Interviewer: What surface does this nanobody cover?

Designer: A largely helical face of bacterial acyl carrier protein, where acidic side chains surround a hydrophobic strip. Every structure and outcome here is computed, and none comes from an assay.

Interviewer: The target sequence is MSTFDKVKEVIVDKLGVEEDKIETSSSFVDDLGADSLDTVELIMQLEEEFGIEIPDESAEKMTTVQQAVDYIEENQ

The starting nanobody is QVQLQESGGGLVQPGGSLRLSCAASGRIPSDELMSWFRQAPGKEREFVAVATSRRDRKFYADSVQGRFTVSRDDAKNTVYLQMNSLKPEDTAVYYCAIGDFRESLRDYEYWGQGTQVTVSA

In silico complex, binder last:
């Protein structure tokens, strides 16, 4: 599975959105409906799934799916 | 069978500080998240802060970022909330909760009874 595919699974699990509505350009808040608590849960789940750390500064910059994928690929 | 006891609330002037404590007893999940929520009269309960047991990560609601600090003392099964630069809009009953990171924080099974924080001139 690609990094994007794995990230998409986390998003489906945490946000309950349909898989086919998730694009690399999707904004977690504006497009996928995440609130601030959902965002916290997403970050924690991504850290666990990929075995990485996401500092608060980096998490604040991850507003789109592509940004999360890029961070994960750069930090594995 | 987890019991949570909040303490440290009170009346404080704007700009003041308070430190809340939440002590947990009973059996705690191994992957627990210890969090703080608050509820003002007539409003929905809102997330404030969470501290993870793994990686010692901390997350905050935007409204408190930079003013509040969450911390844990795992030897005492206690989570703390240091609240600085308090504003009248911080007035609420503050609750702690414990849950697993794989569950929604709003669906936590174990909640405390709450401690009142009032910020008034």
């Amino acid at each position: 599975m690609s990094t994007f595919d794995k990230v998409k699974e986390v998003i489906v699990d945490k946000l309950g959105v349909e898989e086919d509505k998730i694009e690399t350009s999707s904004s977690f808040v504006d497009d996928l409906g995440a609130d601030s608590l959902d965002t916290v849960e997403l970050i924690m789940q991504l850290e666990e799934e990929f075995g990485i750390e996401i500092p608060d500064e980096s998490a604040e910059k991850m507003t789109t799916v592509q940004q999360a994928v890029d961070y994960i690929e750069e930090n594995q | 069978q987890v019991q949570l006891q909040e303490s440290g609330g009170g009346l404080v002037q704007p700009g003041g500080s308070l430190r809340l404590s939440c002590a947990a007893s009973g059996r705690i999940p191994s992957d627990e998240l210890m969090s703080w929520f608050r509820q003002a009269p007539g409003k929905e309960r809102e997330f404030v802060a969470v501290a993870t047991s793994r990686r010692d990560r901390k997350f905050y609601a935007d409204s408190v970022q930079g003013r509040f600090t969450v911390s844990r003392d795992d030897a005492k099964n206690t989570v703390y909330l240091q609240m600085n630069s308090l504003k009248p809009e911080d007035t609420a009953v503050y609750y702690c909760a414990i849950g697993d990171f794989r569950e929604s924080l709003r669906d936590y099974e174990y909640w405390g009874q709450g401690t009142q924080v009032t910020v008034s001139a």

Numbering runs sequentially along each chain, with no antibody scheme. In the first round, what does R55H/F59G/L105R do to affinity?

Designer: It raises predicted affinity, so this becomes the template, the design that new substitutions build on. Binder L105 lay against target E41, whereas R105 bridges target D35 and D38 and leans on L37. H55 gains a hydrogen bond to target E47. G59 gives up packing on target V40, I43 and M44, and binder R54 loses its salt bridge to E48. Better charge pairing may outweigh those losses.

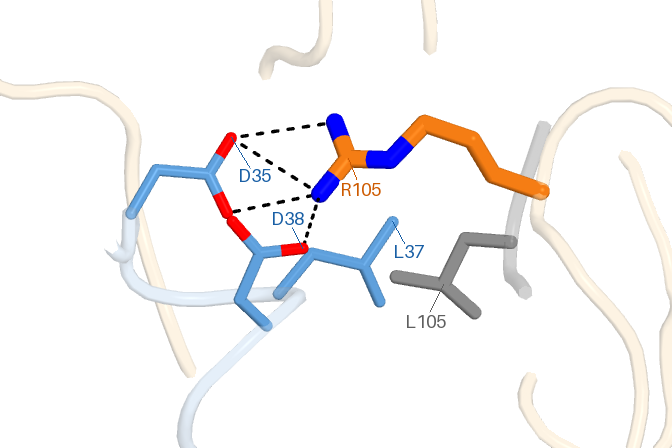
L105R near target D35, L37 and D38, with the old binder laid onto the new pose, the old side chain gray, the new orange and target residues blue. Here and below, any dashes link polar atoms that lie close in one sampled model; only those that persist from model to model count as bonds in the text.

Interviewer: How does R54Y/F101I/Y108R alter recognition?

Designer: Modelled recognition worsens sharply. Binder F101 in CDR3 spans target E41, M44, Q45 and E48; I101 keeps only M44 and the backbone hydrogen bond to K14. Y54 adds packing and R108 bridges target E41, apparently without compensating.

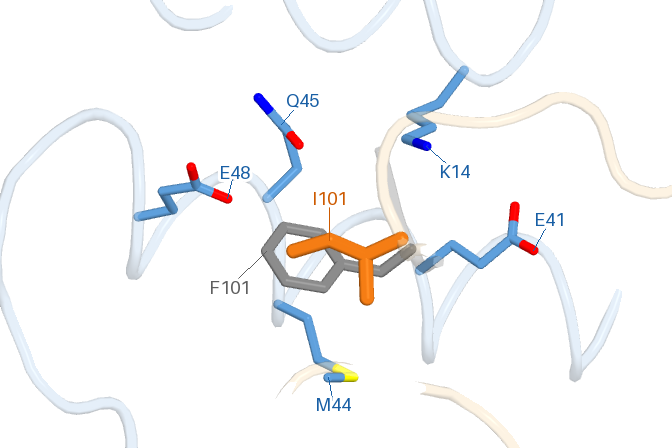
F101I beside target K14, E41, M44, Q45 and E48.

Interviewer: Could T52L/R57L/F101M boost binding?

Designer: No, predicted binding falls steeply, with no reliable pose. In the template, CDR2's R57 bridges target E47 and D56 and hydrogen-bonds to the I54 backbone. Leucine can do neither, though the other substitutions may contribute.

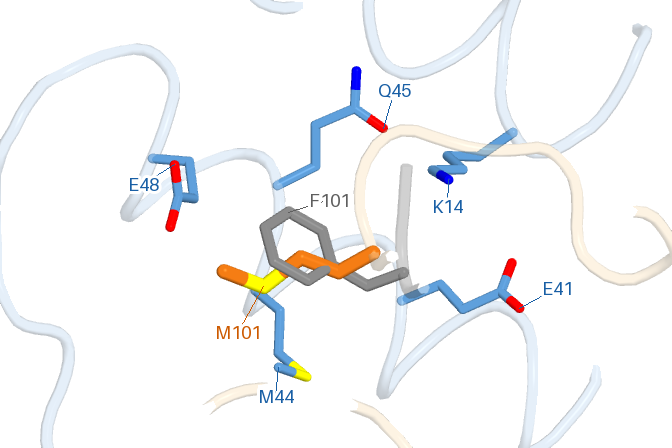
F101M with target K14, E41, M44, Q45 and E48.

Interviewer: What does R54Y/R57G/F101L do to affinity?

Designer: It greatly reduces computed affinity, and again the binder cannot be placed with confidence. R57's charge and F101's ring disappear together, so I cannot divide the blame.

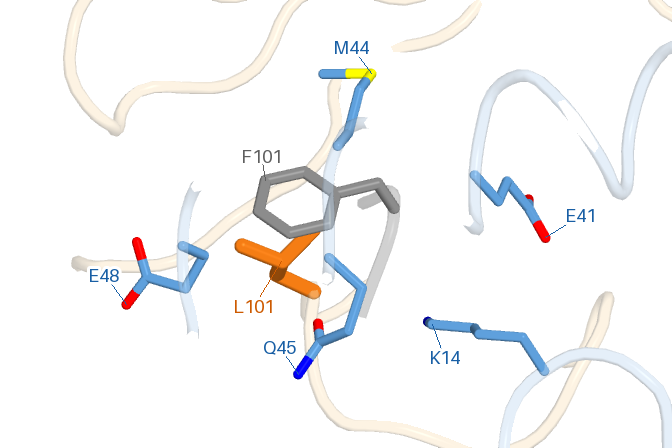
F101L with target K14, E41, M44, Q45 and E48.

Interviewer: How is recognition affected by R54S/R57N/E103D?

Designer: It is predicted to worsen. N57 still touches target D56 but loses arginine's salt bridges, and the binder's own D56 now sits near that like charge, probably unfavorably. S54 only grazes the target, while D103 gains a backbone hydrogen bond to target K14.

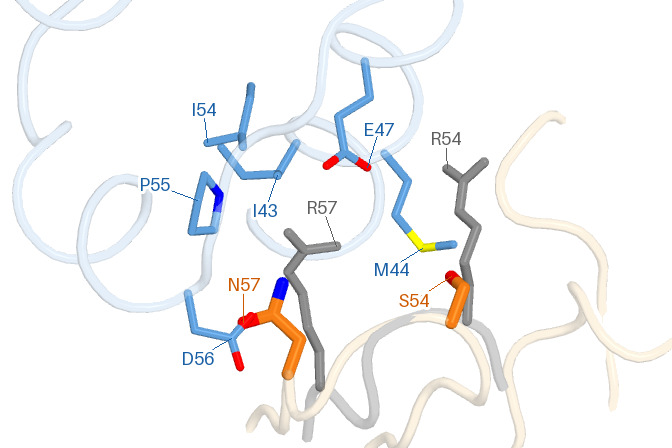
R57N and R54S near target M44, E47, I54 and D56.

Interviewer: Might G59F/R105F/Y108F strengthen binding?

Designer: No, expected binding drops heavily, without a dependable pose. These remove R105's salt bridges and the hydroxyl Y108 offers target E41, while restoring bulk at binder position 59.

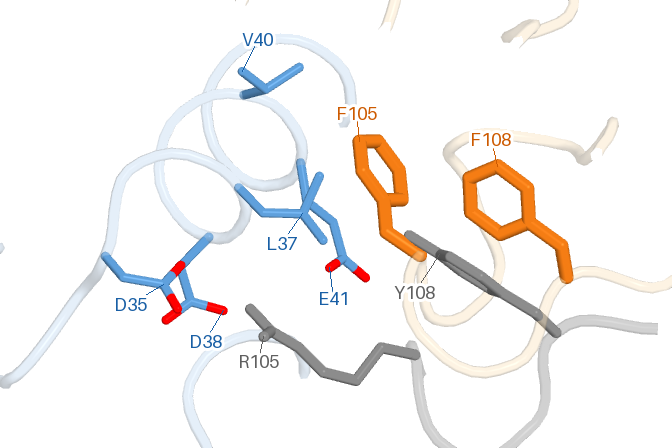
R105F and Y108F with target D35, L37, D38 and E41.

Interviewer: What happens to affinity with L33F/V50T/F101H?

Designer: Predicted affinity stays about level, and the template stands. H101 retains target K14, M44, Q45 and E48, suggesting another flat ring can serve. In CDR1, F33 adds target L37 to leucine's contacts, while T50 touches L37 and V40 as valine did.

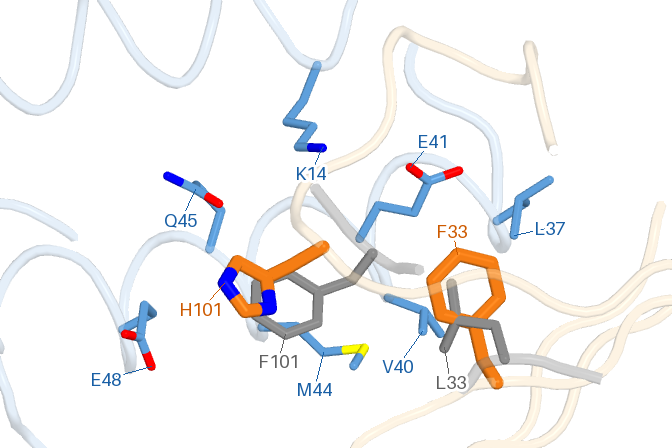
F101H and L33F near target L37, E41, M44 and E48.

Interviewer: How does R105F/Y108F alone change recognition?

Designer: It worsens in the prediction. F105 abandons the aspartates for target K14, L15 and G16, and F108 trades the E41 hydrogen bond for packing on L37. Those polar bonds seem worth more than the new contacts. The same pair fared worse still with G59F, so that ring appears harmful in this setting.

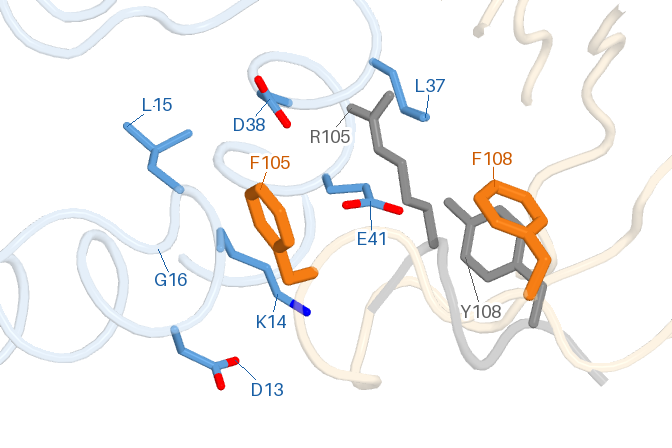
R105F and Y108F near target K14, L15, L37 and D38, with the old binder laid onto the new pose.

Interviewer: Could F101L/E103T/R105V improve binding?

Designer: No, modelled binding is much weaker. L101 keeps only target M44 and E48, and T103 hardly touches anything. V105 packs against target L37 and E41 but cannot pair with the aspartates. Binder R102 also loses its bridge to E48, so CDR3 seems to loosen at several points.

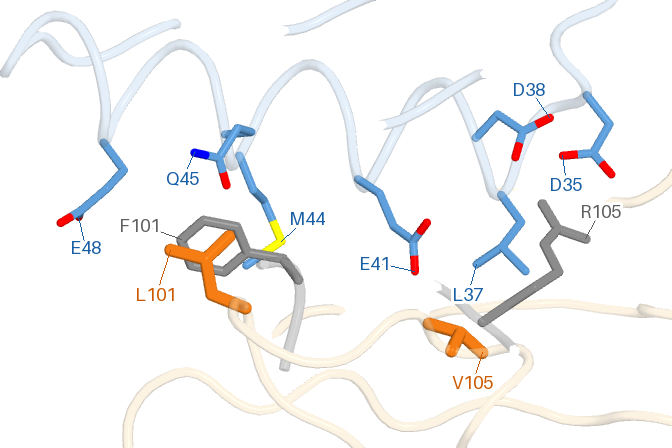
F101L and R105V near target D35, L37, D38, M44 and E48.

Interviewer: What does S30D/S35N/R57Y do to affinity?

Designer: It raises computed affinity, giving a new template. Y57 gives up arginine's salt bridges but hydrogen-bonds to target E47 and the I54 backbone, and packs against V40, I43, M44, D56 and A59. A ring with a polar tip plausibly suits this border between hydrophobic and acidic surface. D30 and N35 only brush the target, though their share is untested.

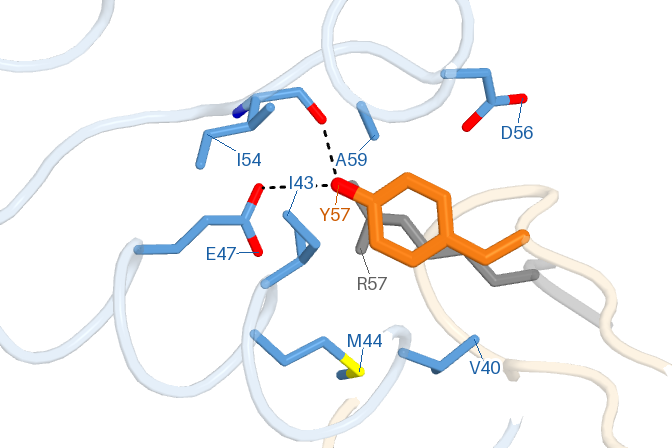
R57Y among target V40, I43, M44, E47, I54, D56 and A59.

Interviewer: How does D56P/G59L alter recognition?

Designer: Predicted recognition deteriorates badly. Both binder positions have little target contact before or after, though Y57 loses target V40. The contacts explain little; adding proline and removing glycine may strain CDR2.

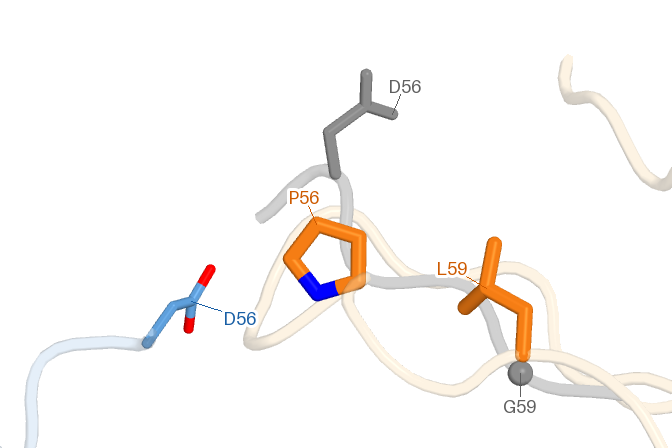
D56P and G59L with target D56, the old binder laid onto the new pose.

Interviewer: Could R54Y/Y57I/R102N boost binding?

Designer: No, a large loss is predicted. I57 keeps only target V40. Y54 forfeits the bridge R54 makes to target E47 in this template, and N102 replaces the E48 bridge with a hydrogen bond. Both packing and charge pairing shrink.

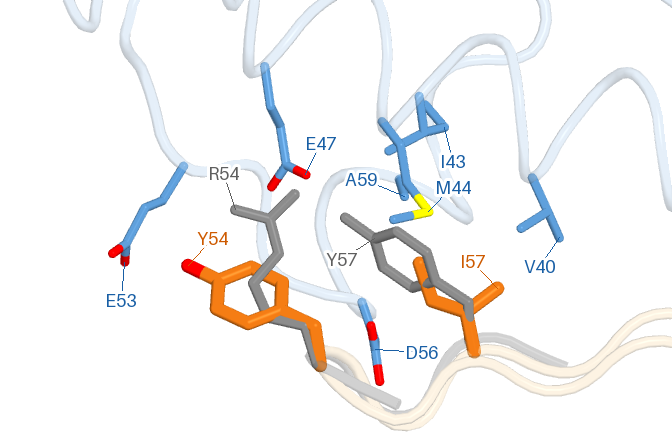
Y57I and R54Y near target V40, I43, M44 and E47.

Interviewer: What is the effect of T52I/F101N on affinity?

Designer: Expected affinity drops a long way. I52 gains target M44, but N101 keeps only the backbone bond to K14, which suggests that bond cannot replace the ring's packing. Binder R106 also takes over R105's contacts with target D35 and L37.

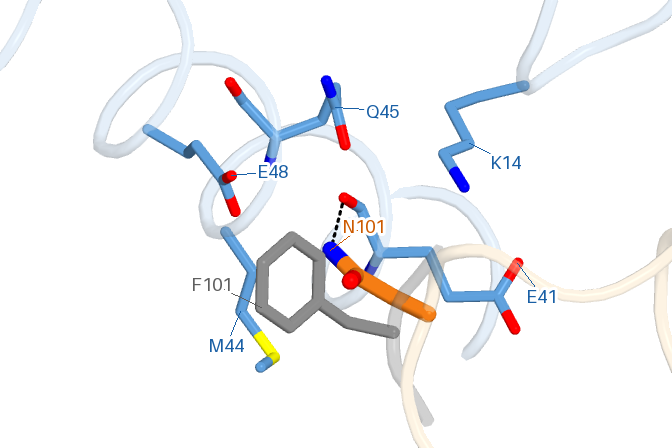
F101N beside target K14, E41, M44, Q45 and E48.

Interviewer: How does recognition respond to N35V/R54W/Y57I?

Designer: It is far poorer in the model. V35 packs on target L37 and W54 on M44, but the E47 bridge goes and I57 again holds only V40. Extra hydrophobic contact apparently cannot cover those losses.

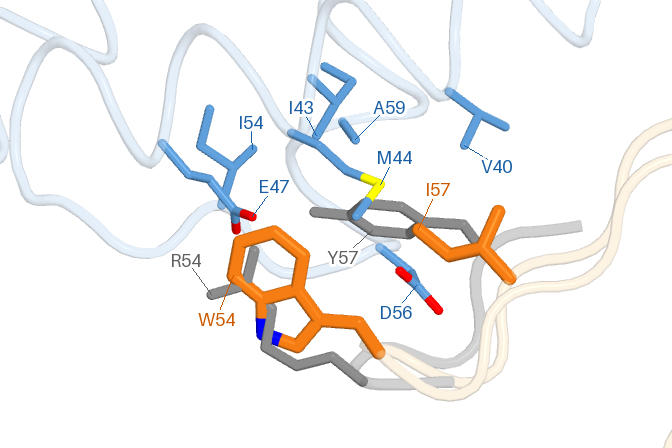
Y57I and R54W near target V40, I43, M44 and E47.

Interviewer: Would L33R/Y108V strengthen binding?

Designer: No, predicted binding falls sharply and no trustworthy pose emerges. Binder L33 rests on target V40, E41 and M44, a partly hydrophobic spot that may not welcome a charge. Valine also removes Y108's hydrogen bond.

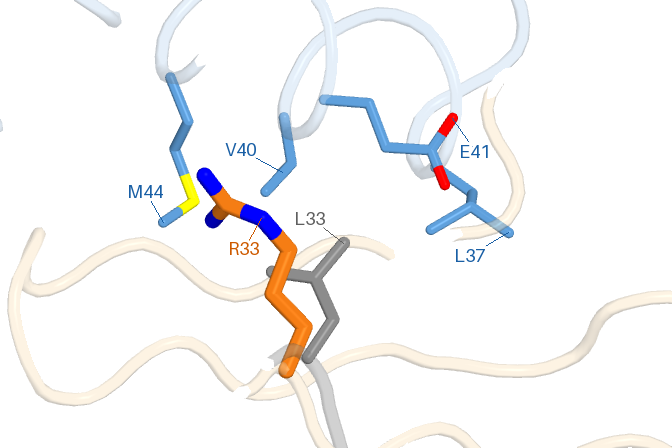
L33R with target L37, V40, E41 and M44, the variant laid onto the earlier design's pose.

Interviewer: What does L33V/Y57H/F101P do to affinity?

Designer: It cuts computed affinity severely, leaving the pose uncertain. All three side chains that cover target M44 shrink, and proline lacks the backbone NH that may bond to target K14.

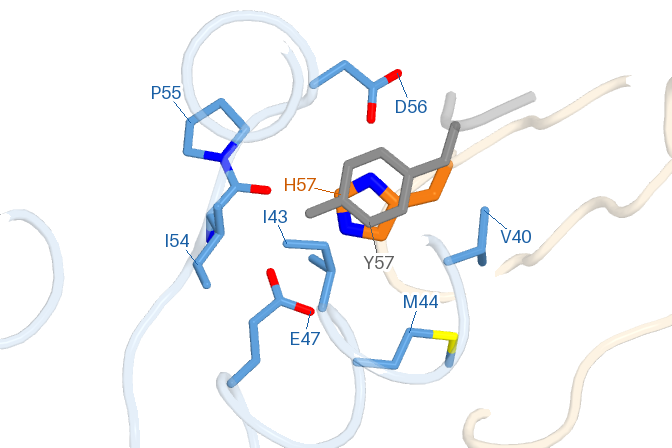
Y57H with target V40, I43, M44, E47, I54 and D56.

Interviewer: How does I28L/R106Y alter recognition?

Designer: Predicted recognition improves, and this becomes the template. Neither position, in CDR1 or CDR3, touches the target steadily before or after. Binder T52 gains target M44 while L33 loses V40, but the contacts do not explain the improvement.

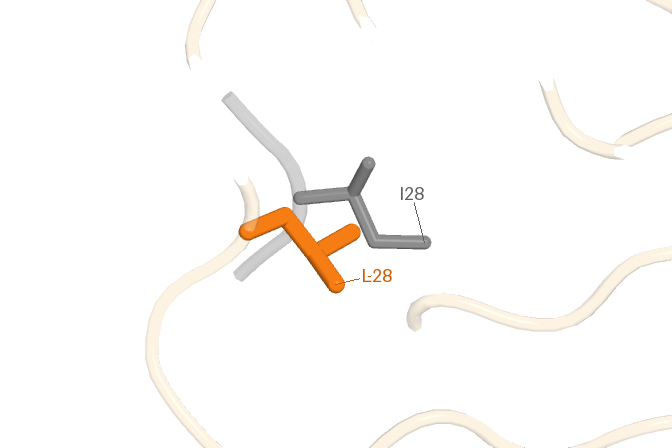
I28L, with no target residue close enough to draw.

Interviewer: Could L33Y/R102Y/Y108T boost binding?

Designer: No, modelled binding weakens greatly. Y33 gains target L37, V40 and a hydrogen bond to E41. However, Y102 loses the E48 bridge, T108 loses contact, and H55 loses its bond to target E47. Those polar losses probably dominate.

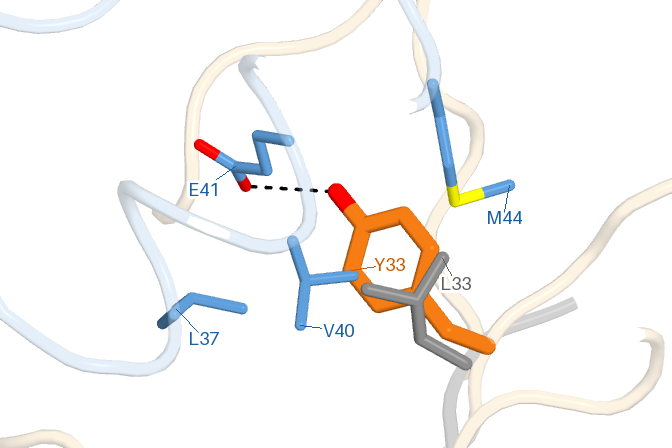
L33Y beside target L37, V40, E41 and M44.

Interviewer: Which design comes out best?

Designer: The one carrying I28L/S30D/S35N/R55H/R57Y/F59G/L105R/R106Y, with a confidently modelled interface and far better predicted binding than the start.

Its sequence is QVQLQESGGGLVQPGGSLRLSCAASGRLPDDELMNWFRQAPGKEREFVAVATSRHDYKGYADSVQGRFTVSRDDAKNTVYLQMNSLKPEDTAVYYCAIGDFRESRYDYEYWGQGTQVTVSA

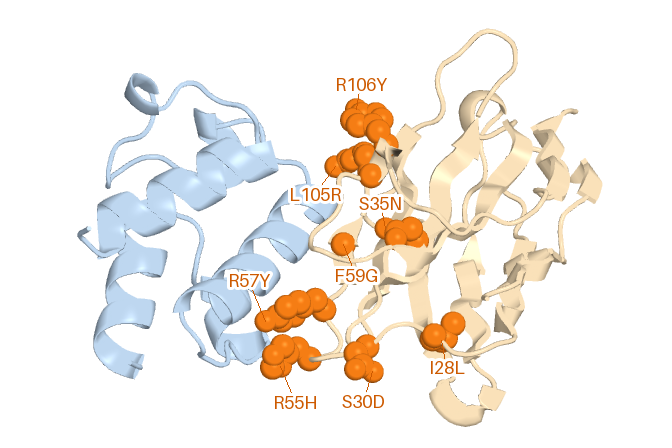
The final complex, with the target pale blue, the binder pale orange and side chains differing from the start as orange spheres.

Interviewer: So what does this target want from a binder?

Designer: The predictions favor covering its hydrophobic strip while pairing with the surrounding acids. Binder Y57 covers target V40, I43 and M44, and a flat ring at 101, phenylalanine or perhaps histidine, spans M44, Q45 and E48. Binder L33, F47 and V50 add packing on M44 or L37. Around them, arginines at 54, 102 and 105 meet target E47, E48 and the D35/D38 pair, while H55 and Y108 hydrogen-bond to E47 and E41.

Because substitutions came in groups, individual preferences remain inferences. The predictions argue against aliphatic replacements at 57 or 101, bulk at 59 in this template, and trading the polar partners of those acids for hydrophobic side chains.